# Designing a minibinder against a lipocalin-like protein

The target is a lipocalin-like domain-containing protein from Bacteroidota, possibly just one domain of the full protein. Its binding site lies mostly on β-strands, with some adjoining loops.

Target sequence: MKNAFVSLLVITGLFMSCKKDKETNATLAPMVLGSWQVVQTQTTHELGHYGPYDPPERVIDSKETLTIDHQGNYAIIDVSSSSLTWTEYDSIPVIHTWVQTADLFSLSSNDTTLDYRIIELTNDVFQFYIKDFRTYNDSTNLVAYEEFQYTYLLEKL

Starting binder, 63 residues: MRRRRRELLRRFERILQRYFPRLGLGFPIRLEDFLTGDIWNLDVTPEADGDGFADLFRHRRRR

Backbone model:
Amino acid sequence: MKNAFVSLLVITGLFMSCKKDKETNATLAPMVLGSWQVVQTQTTHELGHYGPYDPPERVIDSKETLTIDHQGNYAIIDVSSSSLTWTEYDSIPVIHTWVQTADLFSLSSNDTTLDYRIIELTNDVFQFYIKDFRTYNDSTNLVAYEEFQYTYLLEKL
Amino acid sequence: MRRRRRELLRRFERILQRYFPRLGLGFPIRLEDFLTGDIWNLDVTPEADGDGFADLFRHRRRR
């Protein structure tokens, strides 16, 4: 009697809770939602080439990082369940659709999609990056490469 | 040391200019060179001298 009645009550509660939790879990990423301020940006620039051996490995020729702590508002990122608005200082807001799957955070606007990767996401901190990578034959016998990484550190407003 | 710092500032010049919507706003920056391990922490305004940052922007505008 106790188990059967409790199971029925639990099933009813879980059914209503599952509907709420399912919608919450499926449509809302609770930590990403809200208003965020960009407080730091990093730009990492790496130049290198692939070695002559198999498998080829990267040989770094130069790698420099610029880190900027933004004292004024650089950008505000507002995330709702249906849209993301990226507003840089003195600029018209850009509205995106967005998708999060694990550490992938994809923003789409017009015909452009930017695939960011999440480094950290908490209730107070959101950090992600994107890379821009290319290869070319620019000198002697080896394949050269150039990689930019743009890293954004956000704090919850 | 100053020559290398100036070279790094030039490599990031376009990015720095984008983040300085107006000359006269100071902000902290950090430059790192992975291969040498050199790190520069600069708290630079366009009016600060000795770091090469303000000179980059002013000399380019003078022609």

Every structure and outcome here is a computed prediction, and no binding has been measured in the laboratory.

The binder lays its first helix across target T43, E64 and L66, while its first strand pairs with the target backbone from T65 to D69. Each mutant is compared with the parent sequence, the best design so far. Target residues are always labelled as such; all others belong to the binder.

## 1. L8F, Y19F and I29L

This mutant ranks far worse than the parent sequence. In the parent, helix residue L8 rests against target E64, Y19 hydrogen-bonds to target T41, and strand residue I29 touches target L66. The mutations add bulk, remove a hydroxyl and shift a branch point, respectively. No reliable pose emerges, and their effects cannot be separated.

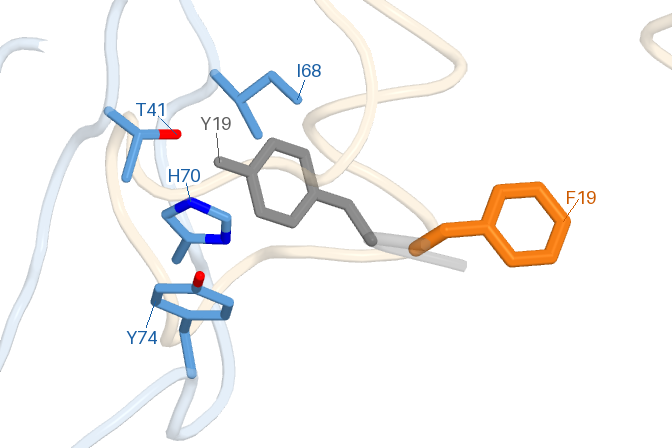
Y19F beside target T41, I68, H70 and Y74, with the old side chain gray, the new one orange and target residues blue. The close-ups each come from a single predicted structure, whose polar contacts are dashed; only those that persist from model to model count as bonds in the text.

## 2. L8K

L8K alone ranks far worse. Lysine might seem a natural partner for target E64, yet the model can no longer place the binder with confidence. Leucine's compact, nonpolar packing may matter more here than an opposite charge.

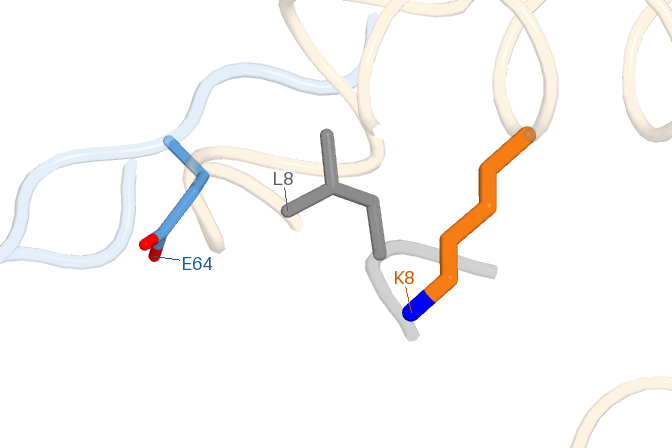
L8K with target E64.

## 3. F12Y, Y19G and L31I

Together these rank worse. In the parent, F12 sits amid target T43, H45, E64, T65 and L66, Y19 covers target I68 and Y74, and L31 meets target L66 from the strand. The mutant's pose is uncertain. A hydroxyl in a snug site, a helix-weakening glycine or a reshaped strand side chain could each contribute.

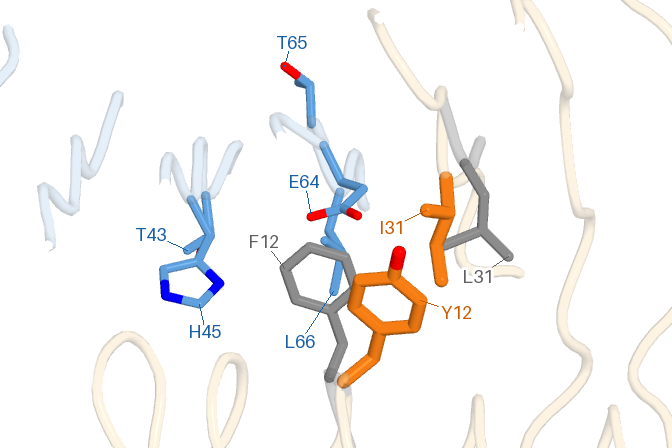
F12Y and L31I among target T43, H45, E64, T65 and L66.

## 4. D33E

Conservative as it is, D33E ranks worse. D33, on the strand, lies near the like charge of target E64. Glutamate extends that charge farther and might increase the repulsion, but there is no dependable pose to confirm this.

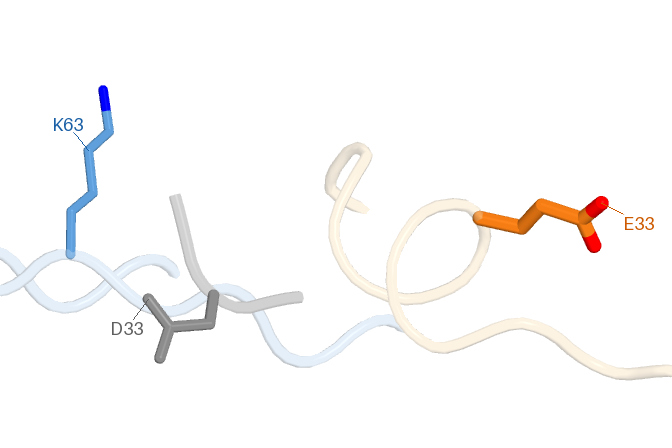
D33E with target K63.

## 5. P28R, E32T and F34D

This combination ranks better and becomes the parent sequence. Strand positions 28 and 32 keep their backbone hydrogen bonds to target D69 and T65, though 28 stops touching target Q71. In the following loop, D34 retains phenylalanine's backbone bond and packing with target K63, and adds packing on target E64 and a hydrogen bond to target T65. Elsewhere, R22 reaches target Y89 and L35 meets target I60 and K63, while I29 leaves target L66.

Arginine and threonine generally suit strands better than proline and glutamate, and the swaps at 28 and 32 shift the charge toward positive opposite an acidic target strand. Any of the three mutations may account for the gain.

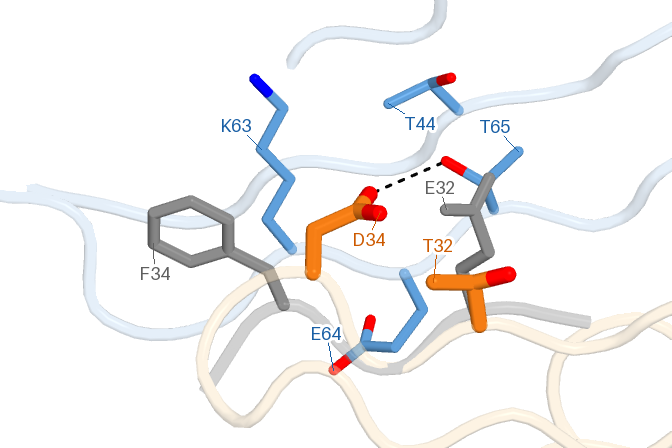
F34D and E32T beside target K63, E64 and T65.

## 6. E13A

The mutant carrying E13A ranks far worse. Neither side chain at this helix position steadily touches the target, although R11 loses its packing on target E64 and Y19 on target H70. Direct contacts do not explain the drop; E13 may help organize the binder itself.

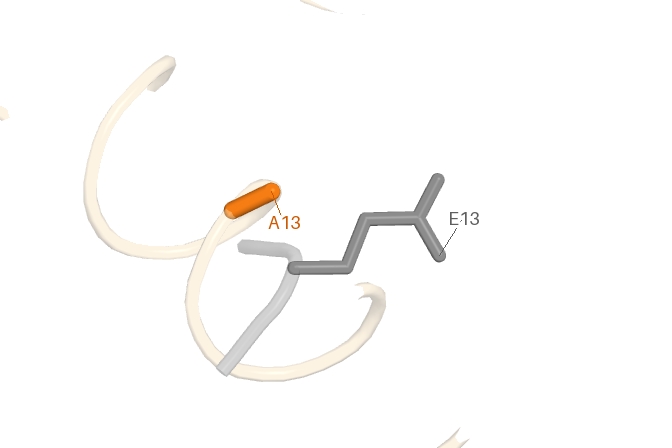
E13A, with no target residue close enough to draw.

## 7. Y19I

With Y19I the rank is about the same, so the parent stays. Isoleucine preserves packing on target I68 and Y74 but gives up target H70, and I15 slips off target L66. A sizeable hydrophobic side chain seems sufficient here, even without a ring.

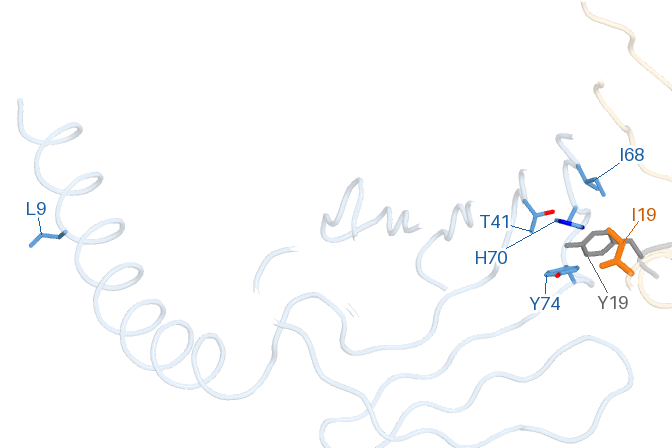
Y19I facing target T41, I68, H70 and Y74.

## 8. R18I, R22L and L31Q

These three together rank far worse. In the parent, helix residue R18 has no steady partner, loop residue R22 forms a salt bridge with target E88 and leans on target Y89, and L31 touches target L66. The mutant has no trustworthy pose. It removes two positive charges and puts a polar amide at a hydrophobic contact, either of which could be costly.

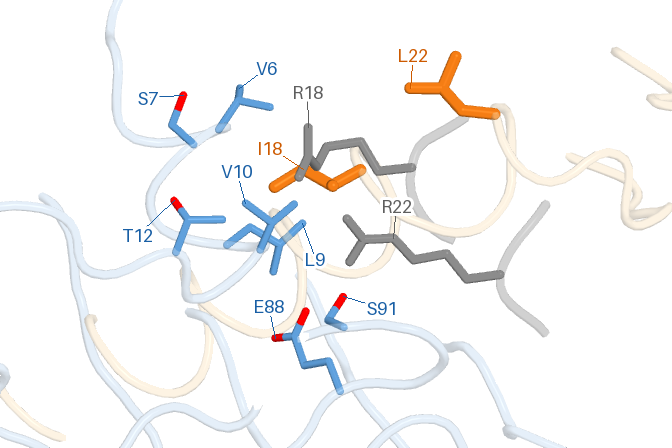
R22L and R18I, with target residues including E88 and S91.

## 9. R22L

On its own, R22L leaves the rank essentially unchanged and is not kept. Leucine trades the salt bridge to target E88 for packing on target Y74, while still touching target Y89. Y19 also hydrogen-bonds to target T41, L25 reaches target Y89, and G26 makes a backbone bond to target Q71. These gains may offset the lost charge pair. The previous mutant's drop therefore probably involves R18I or L31Q.

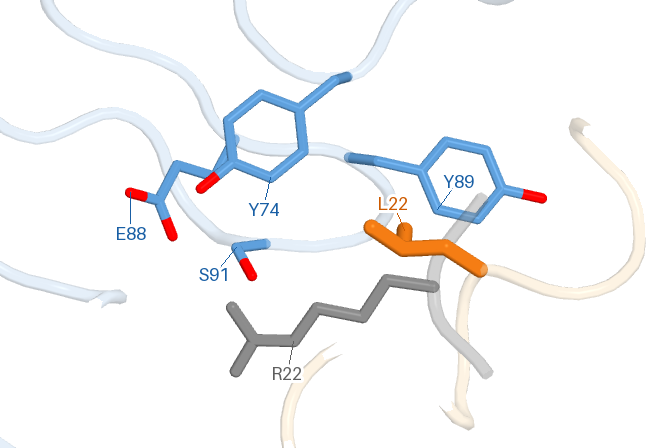
R22L near target Y74, E88 and Y89.

## 10. R14N, I15F and R30F

This set ranks worse. Helix position 14 makes no steady target contact either way. F15 keeps target T43 but exchanges target L66 for Y150, while F30 preserves arginine's backbone bond and packing with target T67. R22 loses its packing on target Y89. The ring at 15 may fit less well, or the two arginines may be missed.

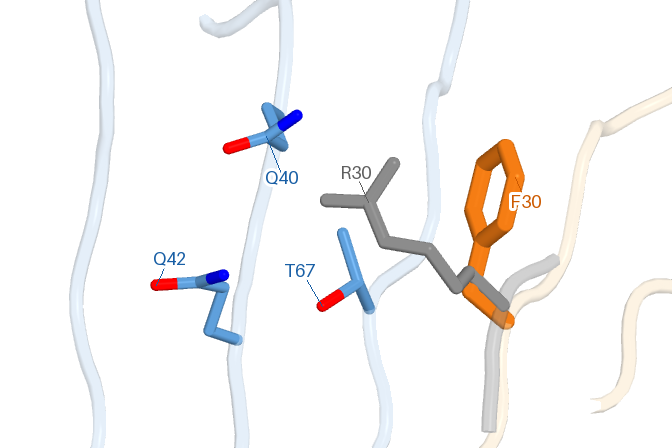
R30F beside target Q40, Q42 and T67.

## 11. R4M, R18V and F27L

The rank is far worse with these mutations. Neither helix arginine has a steady target partner in the parent, whereas F27, on the strand, covers target I68. The mutant finds no convincing pose. Reduced positive charge, valine's poor fit in helices and the smaller side chain at 27 are all possible causes.

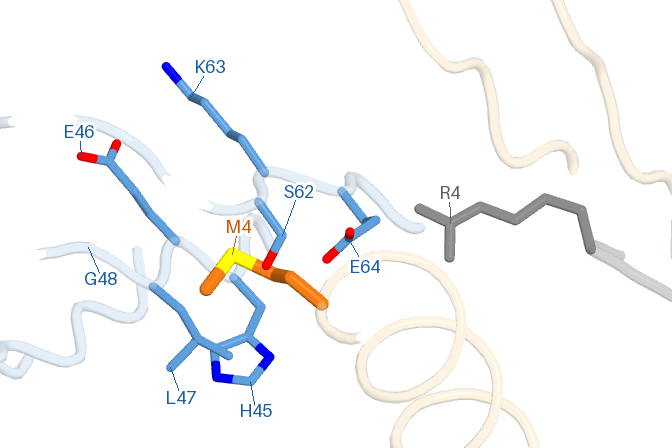
R4M, with target residues including H45, L47 and E64.

## 12. R2N and L23P

This pair ranks better and is carried into the parent sequence. Both are loop positions. Residue 2 has no steady contact before or after, and proline gives up L23's glancing contacts with target H70, N73 and Y89. Meanwhile R18 gains a salt bridge to target E88. Proline may stiffen the loop helpfully, but its effect is not isolated from R2N.

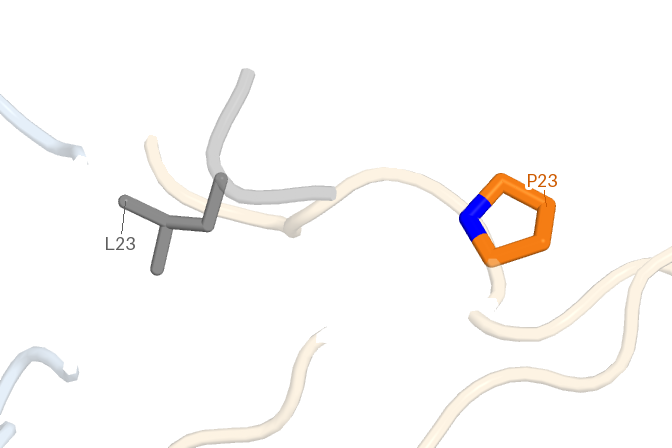
L23P, with no target residue within drawing range.

## 13. D34Y

Tyrosine at 34 ranks worse. It keeps the backbone bond and packing with target K63 but loses the hydrogen bond to target T65 and the packing on target E64. L35 also leaves target K63. Since phenylalanine lacks the same bond, this spot probably suits a small hydrogen-bond acceptor better than a ring.

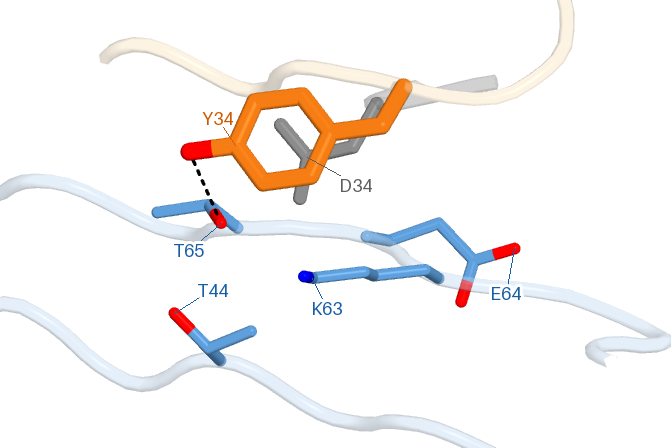
D34Y beside target K63, E64 and T65.

## 14. L25D

L25D ranks better, giving a new parent sequence. Leucine only brushes target N73, and aspartate only grazes target G72. The gains lie elsewhere: R22 forms a salt bridge with target D90, and I29 returns to target L66. Aspartate is common in turns and may shape this loop to position its neighbours.

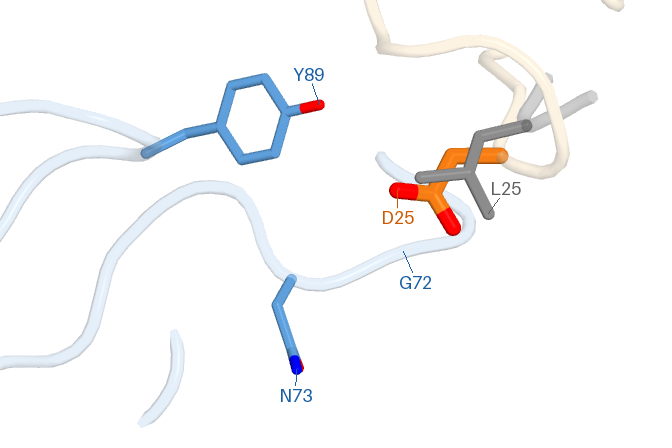
L25D near target G72, N73 and Y89.

## 15. R60I

This mutation near the binder's C-terminus ranks far worse. Neither residue steadily contacts the target. R11 gains packing on target E64, but R18's salt bridge to target E88, G26's bond to target Q71 and I29's packing on target L66 all disappear. The cause appears indirect, perhaps involving the fold or overall charge.

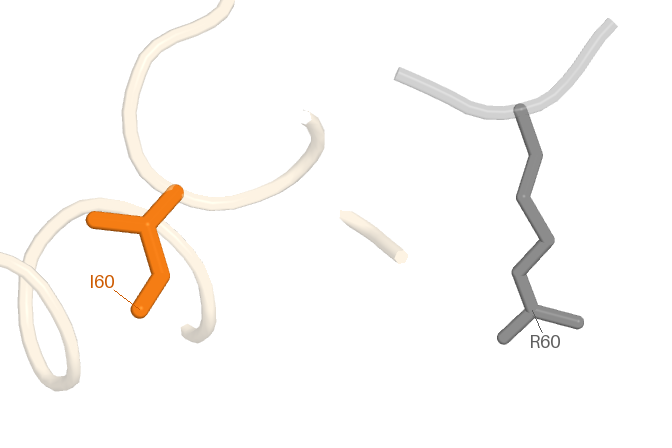
R60I, with no target residue near enough to show.

## 16. R28E

Reversing the charge at 28 ranks far worse. The backbone bond to target D69 survives, but glutamate now sits near that residue's negative charge. R22 loses its salt bridge to target D90, and G26 its bond to target Q71. Repulsion is a likely explanation, as neither proline nor arginine creates this conflict.

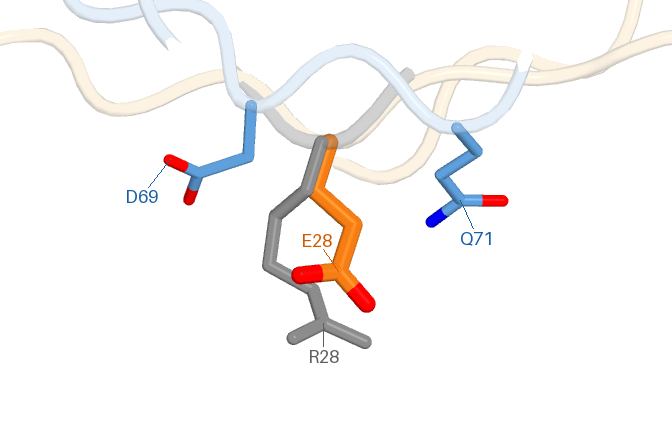
R28E opposite target D69 and Q71.

## 17. D25L, L35I and R60I

The mutant combining these ranks far worse. The restored L25 packs on target N73 and Y89. In the loop after the strand, I35 keeps target S62 but loses leucine's contacts with target I60 and K63. Binder position 60 still has no steady partner. R60I is very costly alone and D25L undoes an earlier gain, so the effect of L35I remains unknown.

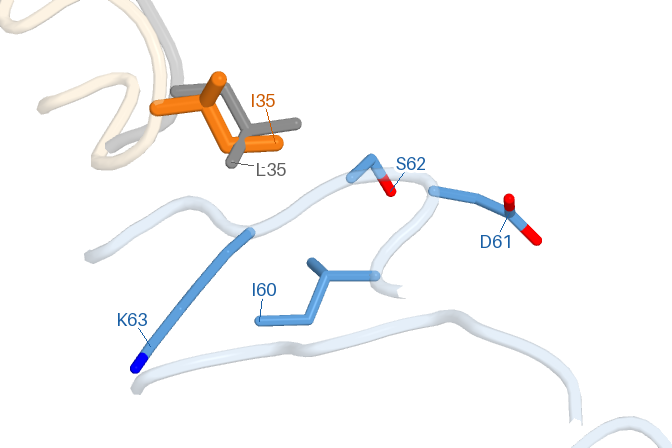
L35I beside target I60, D61, S62 and K63.

## The final design and what the target wants

The best design is mutant 14, which carries R2N, L23P, L25D, P28R, E32T and F34D. It ranks far better than the start, with a confidently predicted interface.

Final sequence: MNRRRRELLRRFERILQRYFPRPGDGFRIRLTDDLTGDIWNLDVTPEADGDGFADLFRHRRRR

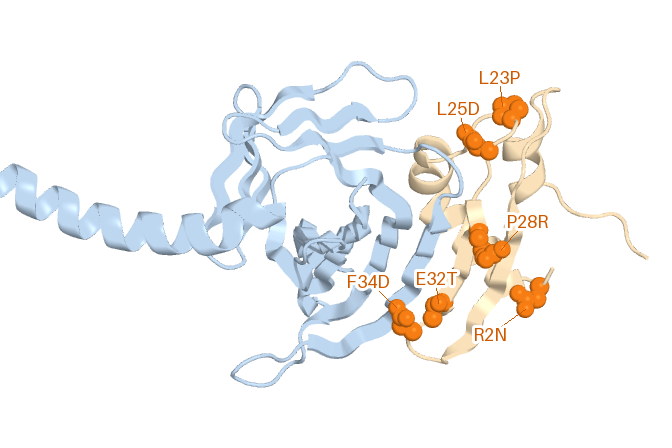
The final complex, with the target pale blue, the binder pale orange and side chains that differ from the start as orange spheres.

The predictions favor a binder strand that pairs with the target's backbone, using positions 26, 28, 30, 32 and 34 to bond to target Q71, D69, T67, T65 and K63. Beside it lies a hydrophobic core: F12, I15, L16, I29 and L31 gather on target L66, while F27 and Y19 cover target I68. Position 19 also accepts isoleucine. Most of the other core residues are not tested singly.

Around this core, the modelled interface uses arginines against acidic residues: R4 and R11 with target E64, R18 with target E88, and R22 with target D90, although leucine is tolerated at 22 in an earlier parent. The predictions also favor leucine at 8 and aspartate at 25 and 34.

They disfavor glutamate at 28 or 33, lysine at 8 and tyrosine at 34. They also warn against treating residues outside the interface as free to change, since E13A and R60I each carry a large predicted cost.